Fitting a helical minibinder to a bacterial DUF4411 family protein

This site posed two chemical problems at once. One stretch of the target offered small alanines beside larger hydrophobic side chains, while a neighboring stretch was crowded with charged and polar groups. A three-helix binder of 78 residues had to cover both.

Target sequence: MTQPARTYLLDTNVFVEAHRRYYGFDICPGFWHWLLHHQQANHIVSIDRVRQELKTGDVLDQWIKDTAPSDLFHSTQDAAVIAHFASMMGWVQASTQFKPAAKSQFANVADGWLAAYAKAHGHVLVTHEEYAPDAKKSVPLPNVCKQFGIQYLDTFAMLRELQARFLWEQA

Starting binder: NEIYEIMKELARIIILLYKIINKLQEKAYDSDDEEAEKLIKKLDKIAVKLMMELYQLAKEVVGDDDNAVEFIKRLLEE

The predicted pose of the binder on its target:
Amino acid sequence: MTQPARTYLLDTNVFVEAHRRYYGFDICPGFWHWLLHHQQANHIVSIDRVRQELKTGDVLDQWIKDTAPSDLFHSTQDAAVIAHFASMMGWVQASTQFKPAAKSQFANVADGWLAAYAKAHGHVLVTHEEYAPDAKKSVPLPNVCKQFGIQYLDTFAMLRELQARFLWEQA
Amino acid sequence: NEIYEIMKELARIIILLYKIINKLQEKAYDSDDEEAEKLIKKLDKIAVKLMMELYQLAKEVVGDDDNAVEFIKRLLEE
């Protein structure tokens, strides 16, 4: 059965949670090799603003600088992406649900650019955030996705859709 | 006519700001230049504010969100 190709767009926390909790480089190097394999196959991408958020000086930052290909993180300086970002910011600013501090924080993080990039290119956004219809103190990325018709899922659903299999290897 | 020309000029300013931001980011990426990073954040906030104003103008002219997005995209491309 042939399915339409999907491209998965990774938010910042996908990298951070993988590194810190789920797939540490020392425990599961296979996850990182798998990620780069699918990046080369154009199944996995991220954006320049996520790369900026990952400039933290830790092992993950070092992996991005030394091992990850530079084109894993795409430029958001594109007319379609900018136009969608402007529309999404307009919706957030006009909302009576979110507190001013939440709106300000959303403007300062990669989330809006991730949503705009996903919308412009038809990508599936990969995030561990959850839809929160009554959120006031934050602007959750899934709330933006639902408003703008962007598909989203978490790392584990992405792994299943791309049929990842990580096996323990006897040393 | 006149509002259209104003929107074109706003789009040109936004594009220029992002070109400047990109050049600063390339310069600052591996250098830990805190002053460049502060400037990048300031310029990005200005660009976002201009984008918000451009979007509101486009929405008033075109009257609907999807057409406003397409309209802005065209302005930014020229």
């Amino acid at each position: 059965m042939t399915q339409p190709a999907r491209t998965y767009l990774l938010d910042t926390n996908v990298f951070v949670e993988a590194h810190r909790r789920y797939y540490g480089f020392d425990i599961c190097p296979g996850f990182w090799h798998w990620l780069l394999h699918h990046q080369q196959a154009n199944h996995i991408v991220s954006i320049d603003r996520v790369r900026q958020e990952l400039k933290t000086g830790d092992v993950l930052d070092q992996w991005i600088k030394d091992t990850a290909p530079s084109d894993l993180f795409h430029s958001t300086q594109d007319a379609a992406v900018i136009a969608h970002f402007a529309s999404m910011m307009g919706w957030v600013q006009a909302s009576t649900q979110f507190k001013p501090a939440a709106k300000s924080q959303f403007a300062n993080v990669a989330d809006g650019w991730l949503a705009a990039y996903a919308k412009a290119h038809g990508h599936v956004l990969v995030t561990h955030e959850e839809y929160a219809p009554d959120a006031k103190k934050s602007v959750p990325l899934p709330n933006v996705c639902k408003q703008f018709g962007i598909q989203y899922l978490d790392t584990f659903a992405m792994l299943r859709e791309l049929q990842a299999r990580f096996l323990w290897e006897q040393a | 006519n006149e509002i259209y020309e104003i929107m074109k000029e706003l789009a040109r300013i936004i594009i220029l700001l992002y070109k400047i931001i990109n050049k600063l980011q390339e310069k600052a990426y591996d250098s830990d230049d805190e002053e460049a990073e502060k400037l990048i954040k300031k310029l990005d906030k200005i660009a976002v504010k201009l984008m918000m104003e451009l979007y509101q103008l486009a929405k008033e002219v075109v009257g609907d969100d999807d057409n406003a997005v397409e309209f802005i995209k065209r302005l930014l491309e020229e």

Nothing was measured in a lab: every structure and outcome here was computed. Each mutant was compared with the template, the best design up to that point, and edits always refer to binder residues.

It would seem from the prediction that N22F+Y29R+D30N left affinity much lower. No reliable binding arrangement emerged. In the template, Y29 on helix 1 had hydrogen-bonded to target R51, and L76 on helix 3, changed in the same mutant by L76Q, had rested against target A79 and I82. Arginine facing arginine and a polar group replacing leucine were both plausible liabilities, but neither was tested alone.

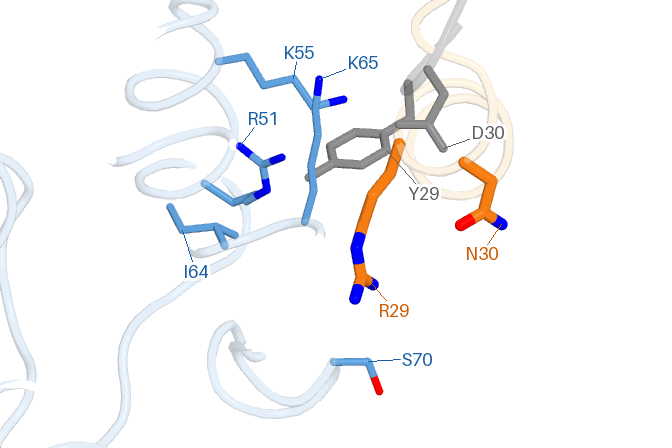
Y29R and D30N near target R51, K55 and K65, with old side chains gray, new ones orange and target residues blue. Each close-up shows one of several predicted models, with close polar atoms joined by dashes; the text counts only contacts that most of the models share.

With K73Q, the modelled complex stayed about as stable as before. Glutamine lay against target A79 and A80 just as lysine had, suggesting that this helix 3 contact did not need a positive charge.

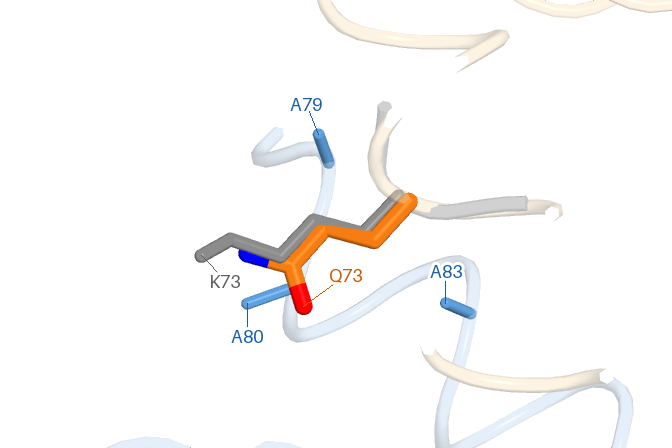
K73Q beside target A79, A80 and A83.

As far as predicted binding went, E77L was strongly detrimental. Leucine still met target A79, although binder K73 lost its contact with that alanine. So small a change in contacts did not explain so large a drop.

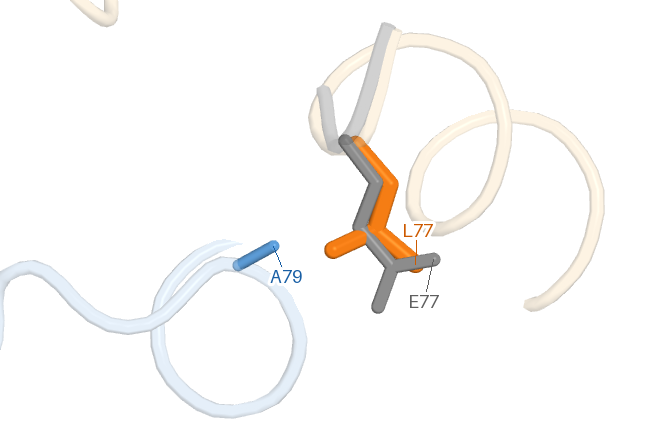
E77L beside target A79.

Y18F seemed to leave predicted affinity where it was. On helix 1, phenylalanine kept tyrosine's contacts with target Q77, I82 and W113 but lost a hydrogen bond to the Q77 backbone, which was apparently dispensable. Binder M51 traded target W113 for A86.

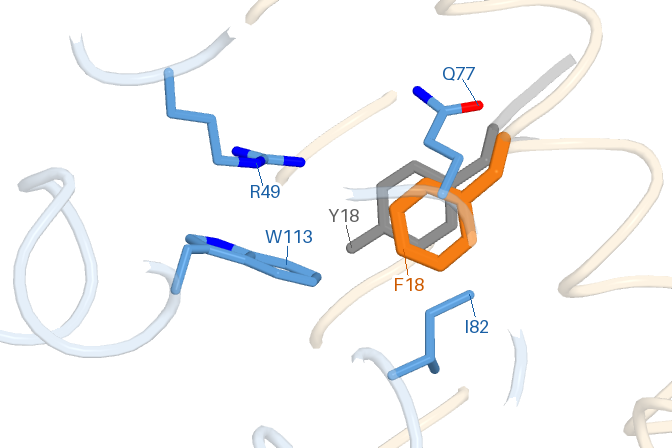
Y18F among target Q77, I82 and W113.

After Y18H+N22S+M51E+K73V, the computed complex held about as well as before. Histidine and valine preserved their predecessors' contacts. Glutamate at 51, on helix 2, kept target I82 but gave up F85 and W113. Either that hydrophobic contact was expendable here or another edit compensated.

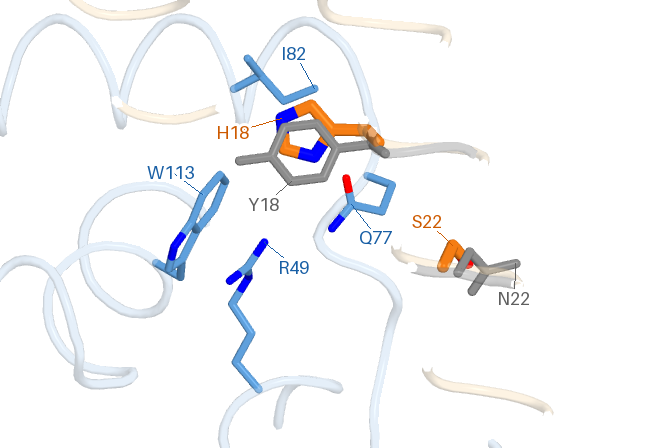
Y18H and N22S near target Q77, I82 and W113.

For predicted binding, Y18N was beneficial, and this mutant became the template. The smaller asparagine touched only target Q77, giving up I82, W113 and the backbone hydrogen bond. The contacts did not explain the gain, a reminder that more contact need not mean a better design.

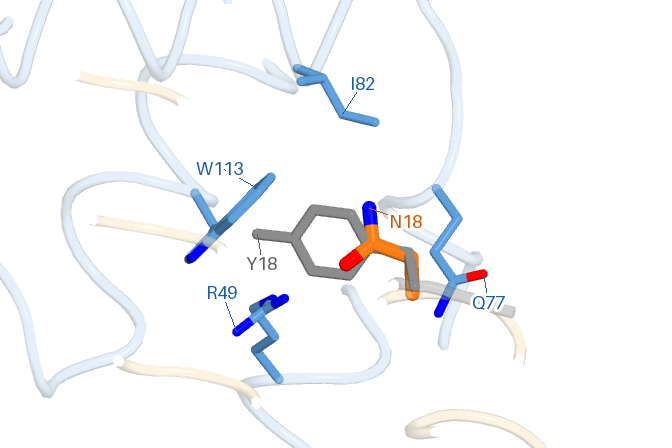
Y18N with target Q77, I82 and W113.

M51W+I72M+K73I+E77D appeared to leave predicted affinity far lower. Tryptophan lost methionine's contact with target F85, the shorter aspartate hardly reached A79, and binder Y55 lost target G90. The new residues at 72 and 73 added target A86 and A83, respectively, without rescuing the combination.

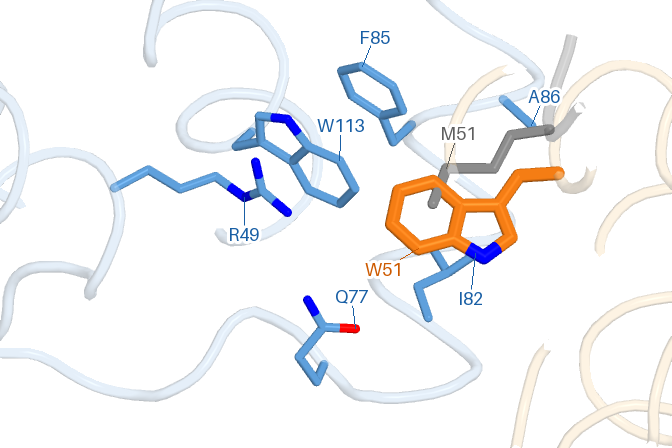
M51W near target I82, F85 and W113.

Owing to N18M+A28S+M52L, the modelled complex strengthened, and all three edits entered the template. Methionine at 18 regained target I82 and W113 and a backbone hydrogen bond with Q77. S28 kept alanine's backbone hydrogen bond with target K55, and L52 still met target M89 and Q93. A flexible hydrophobic chain at 18 may have helped, though the credit belonged to the set.

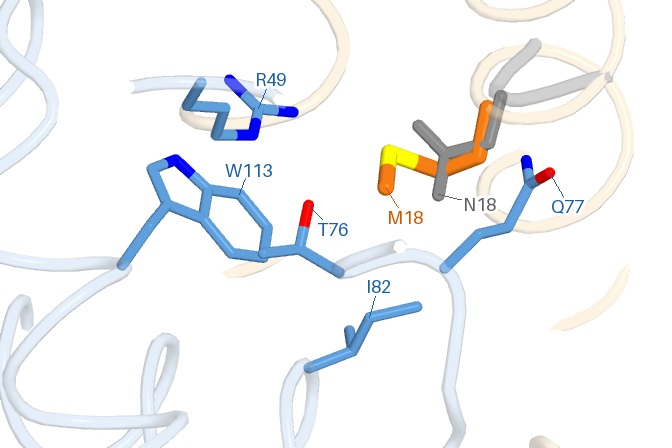
N18M among target Q77, I82 and W113.

In terms of computed binding, E5K+K19R+Y29W+M51I was neutral. Position 5 stayed off the interface, while R19 leaned more fully on target Q77. W29 added target I64, I51 added target A86, and binder E26 formed a salt bridge with target R51. These extra contacts brought no net benefit.

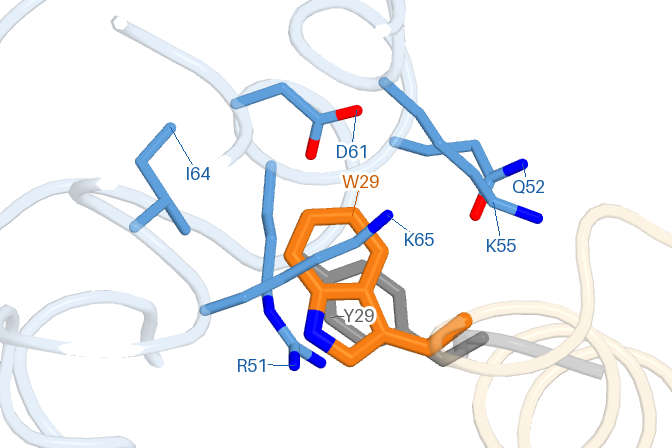
Y29W near target R51, K55, I64 and K65.

It would seem that M18W+K19H+K73W cut predicted affinity sharply. W18 retained only target I82, H19 had no lasting contact, and W73 met the same alanines as lysine. Farther along helix 1, binder S28 lost its hydrogen bond with target K55, and Y29 lost target R51 and K65. The bulky ring at 18 may have unseated that helix.

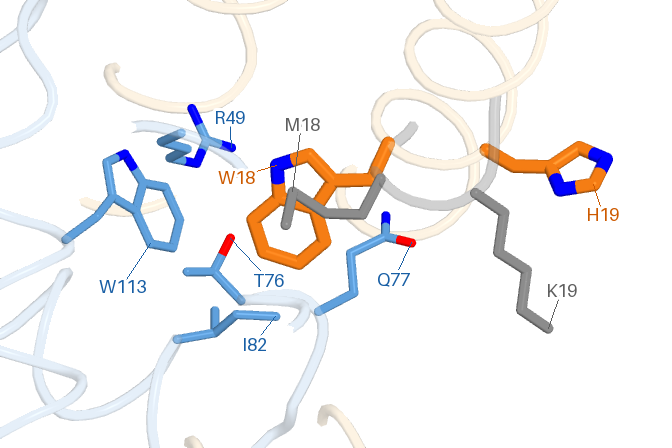
M18W and K19H near target Q77, I82 and W113.

Owing to M18K+S31K+M51W+V69I, the modelled complex weakened greatly. The binder shifted on the target: K18 kept only Q77, W51 moved from F85 and W113 toward Q77 and D78, and I69 left H84 for A79 and A80. K31, in a loop, made no lasting contact. Tryptophan at 51 had again accompanied a large loss, perhaps because it was too bulky.

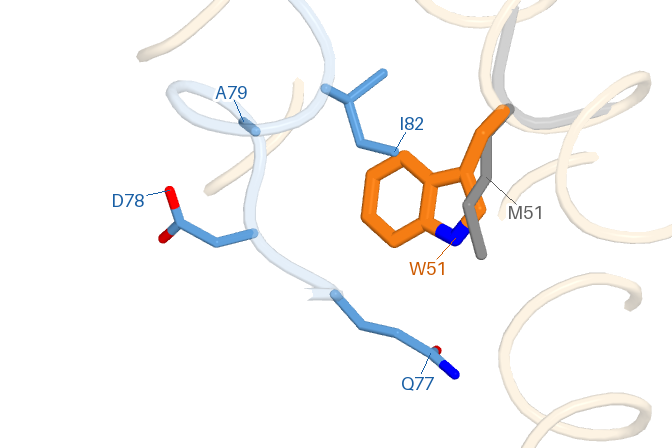
M51W near target Q77, D78 and I82, with the old binder laid onto the new pose.

As far as expected binding went, I15L+Y55L+V69S+I72F was detrimental. Tyrosine at 55 had spanned target A86, S87 and G90, whereas leucine reached only A86. S69 exchanged contacts with target A83 and H84 for a hydrogen bond to S87. F72 spread onto target I82 and A86, L15 remained marginal, and binder M18 lost target Q77 and I82. Reduced coverage of the target helix was one possible cause.

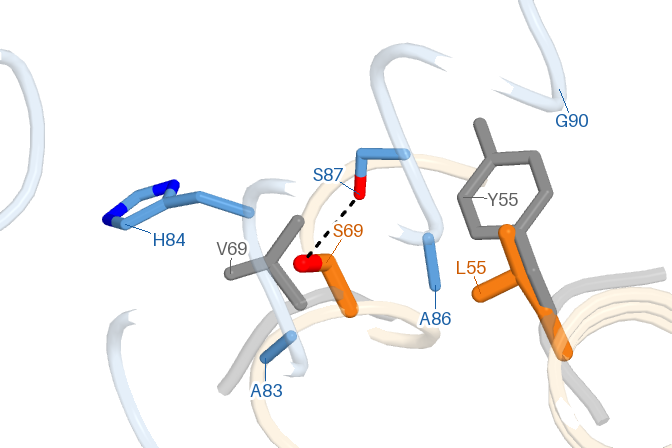
Y55L and V69S along target A83, H84, A86, S87 and G90.

M18K+K19Q+D30Y+Q56E appeared to lower predicted affinity. K18 kept methionine's nonpolar contacts and hydrogen-bonded to target T76, but brought its positive charge close to target R49, a likely source of repulsion. Y30 settled against target K65 as binder Y29 left it, while Q19 and E56 only grazed the surface.

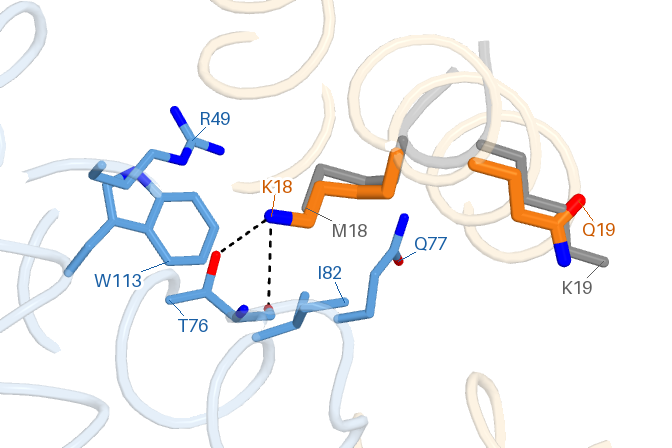
M18K and K19Q near target R49, T76 and Q77.

With I72L, the computed complex remained about as stable as before. Both isomers covered target A83, so the branching of this helix 3 side chain seemed to matter little.

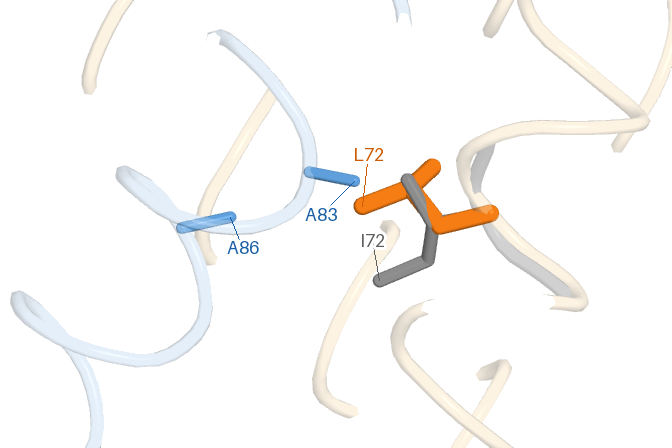
I72L beside target A83 and A86.

For modelled binding, D30Q+V48Y+L76F was highly detrimental. Y48 reached beyond target F85 and M89 to A107, F76 kept A79 and I82, and Q30 had no lasting contact. Meanwhile binder M18 lost target I82, and binder K73 and E77 both lost target A79. The larger rings may have propped the helices away, and two new salt bridges elsewhere did not make up the loss.

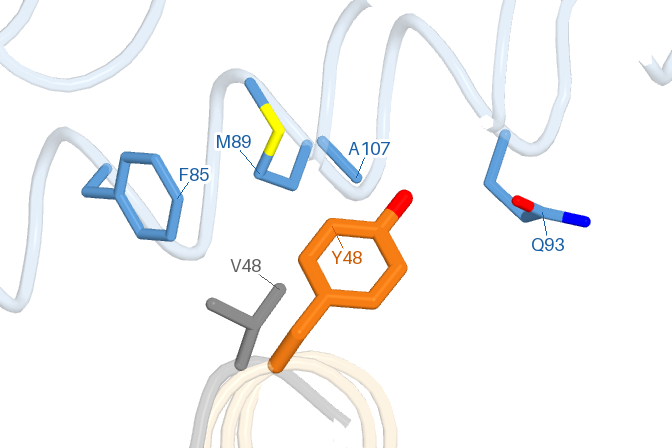
V48Y near target F85, M89 and A107.

It would seem that M18F left predicted affinity lower. Phenylalanine touched the same target Q77, I82 and W113, but the backbone hydrogen bond disappeared. Since losing such a bond had been harmless in Y18F, methionine's flexibility may have been the more important difference.

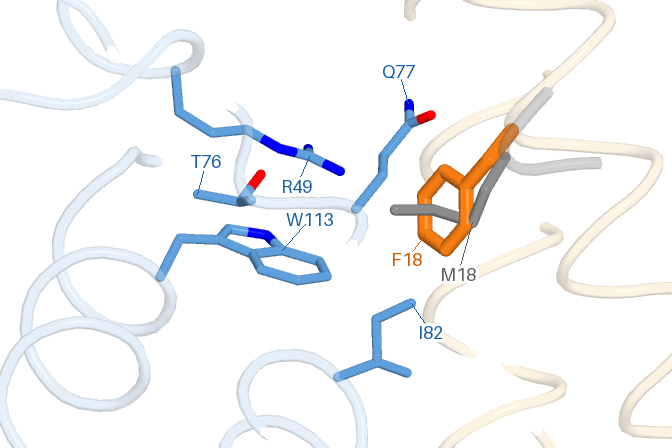
M18F among target Q77, I82 and W113.

Owing to E37G+M51F+K73R+E77R, the modelled complex weakened severely. Glycine removed the salt bridge from position 37 to target K55 and could also have destabilized helix 2. F51 added target A86, both arginines kept the old alanine contacts, and binder D32 paired with target K55 and K65. Given the result for E77L, replacing E77 was another suspect.

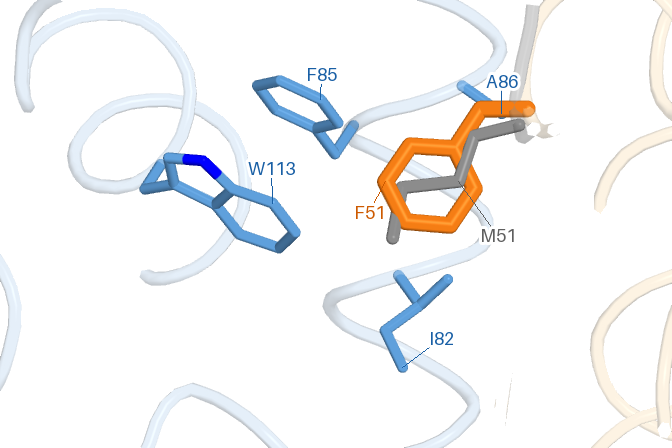
M51F among target I82, F85, A86 and W113.

As far as predicted binding went, N22E+Q25M+E26R+Y29W was beneficial, and the mutant became the template. Where Q25 had only brushed target Q52, methionine lay across D48, R49 and Q52. W29 contacted target D48, R51 and K55 and hydrogen-bonded to Q52, which also gained a bond from binder S28. E22 hydrogen-bonded to target S75 despite the nearby like charge of D48, while R26 remained peripheral. Y29W had appeared in a neutral mutant earlier, so its value may have depended on these neighbors.

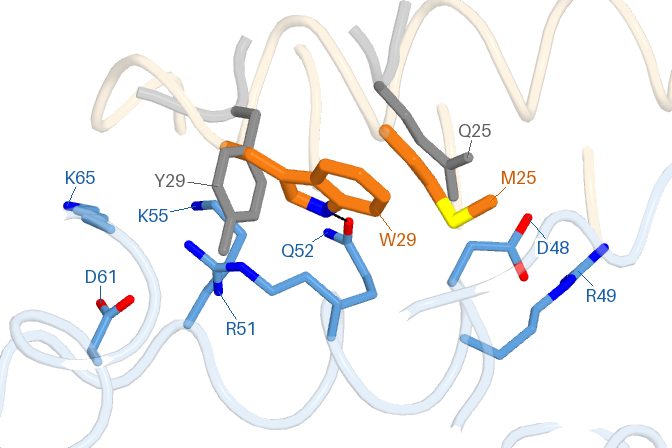
Y29W and Q25M near target D48, R49, R51, Q52 and K55.

This last template was the best design, predicted to bind far better than the start and with a confidently modelled interface. It carried Y18M+N22E+Q25M+E26R+A28S+Y29W+M52L.

Final binder: NEIYEIMKELARIIILLMKIIEKLMRKSWDSDDEEAEKLIKKLDKIAVKLMLELYQLAKEVVGDDDNAVEFIKRLLEE

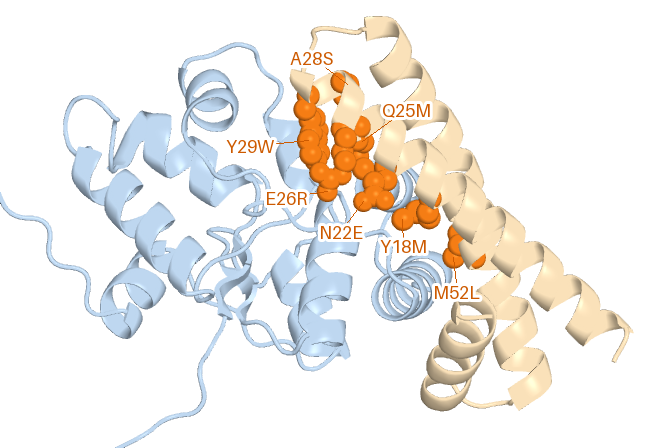
The whole final complex, with the target pale blue, the binder pale orange and side chains that differ from the start as orange spheres.

On helix 1, the predictions favored methionine at 18 against target Q77, I82 and W113. Phenylalanine did worse there, as did mutants carrying tryptophan or lysine. Over the polar patch, they favored M25 and W29 lying across charged side chains, together with hydrogen bonds from E22, S28 and W29, although these were only tested in groups.

On helix 2, the favored design kept acidic E37 and D44 opposite target K55 and R49, moderately sized hydrophobic residues at 48, 51 and 52, and Y55 across the target helix. On helix 3, it kept aliphatic side chains at 69, 72 and 76 against the alanine-rich surface. Position 73 tolerated glutamine and 72 tolerated leucine, but every mutant that replaced E77 fared much worse. The predictions argued for keeping that glutamate, avoiding extra aromatic bulk at 48, 51 and 76, and keeping positive charge at 18 and 29 away from the target's arginines.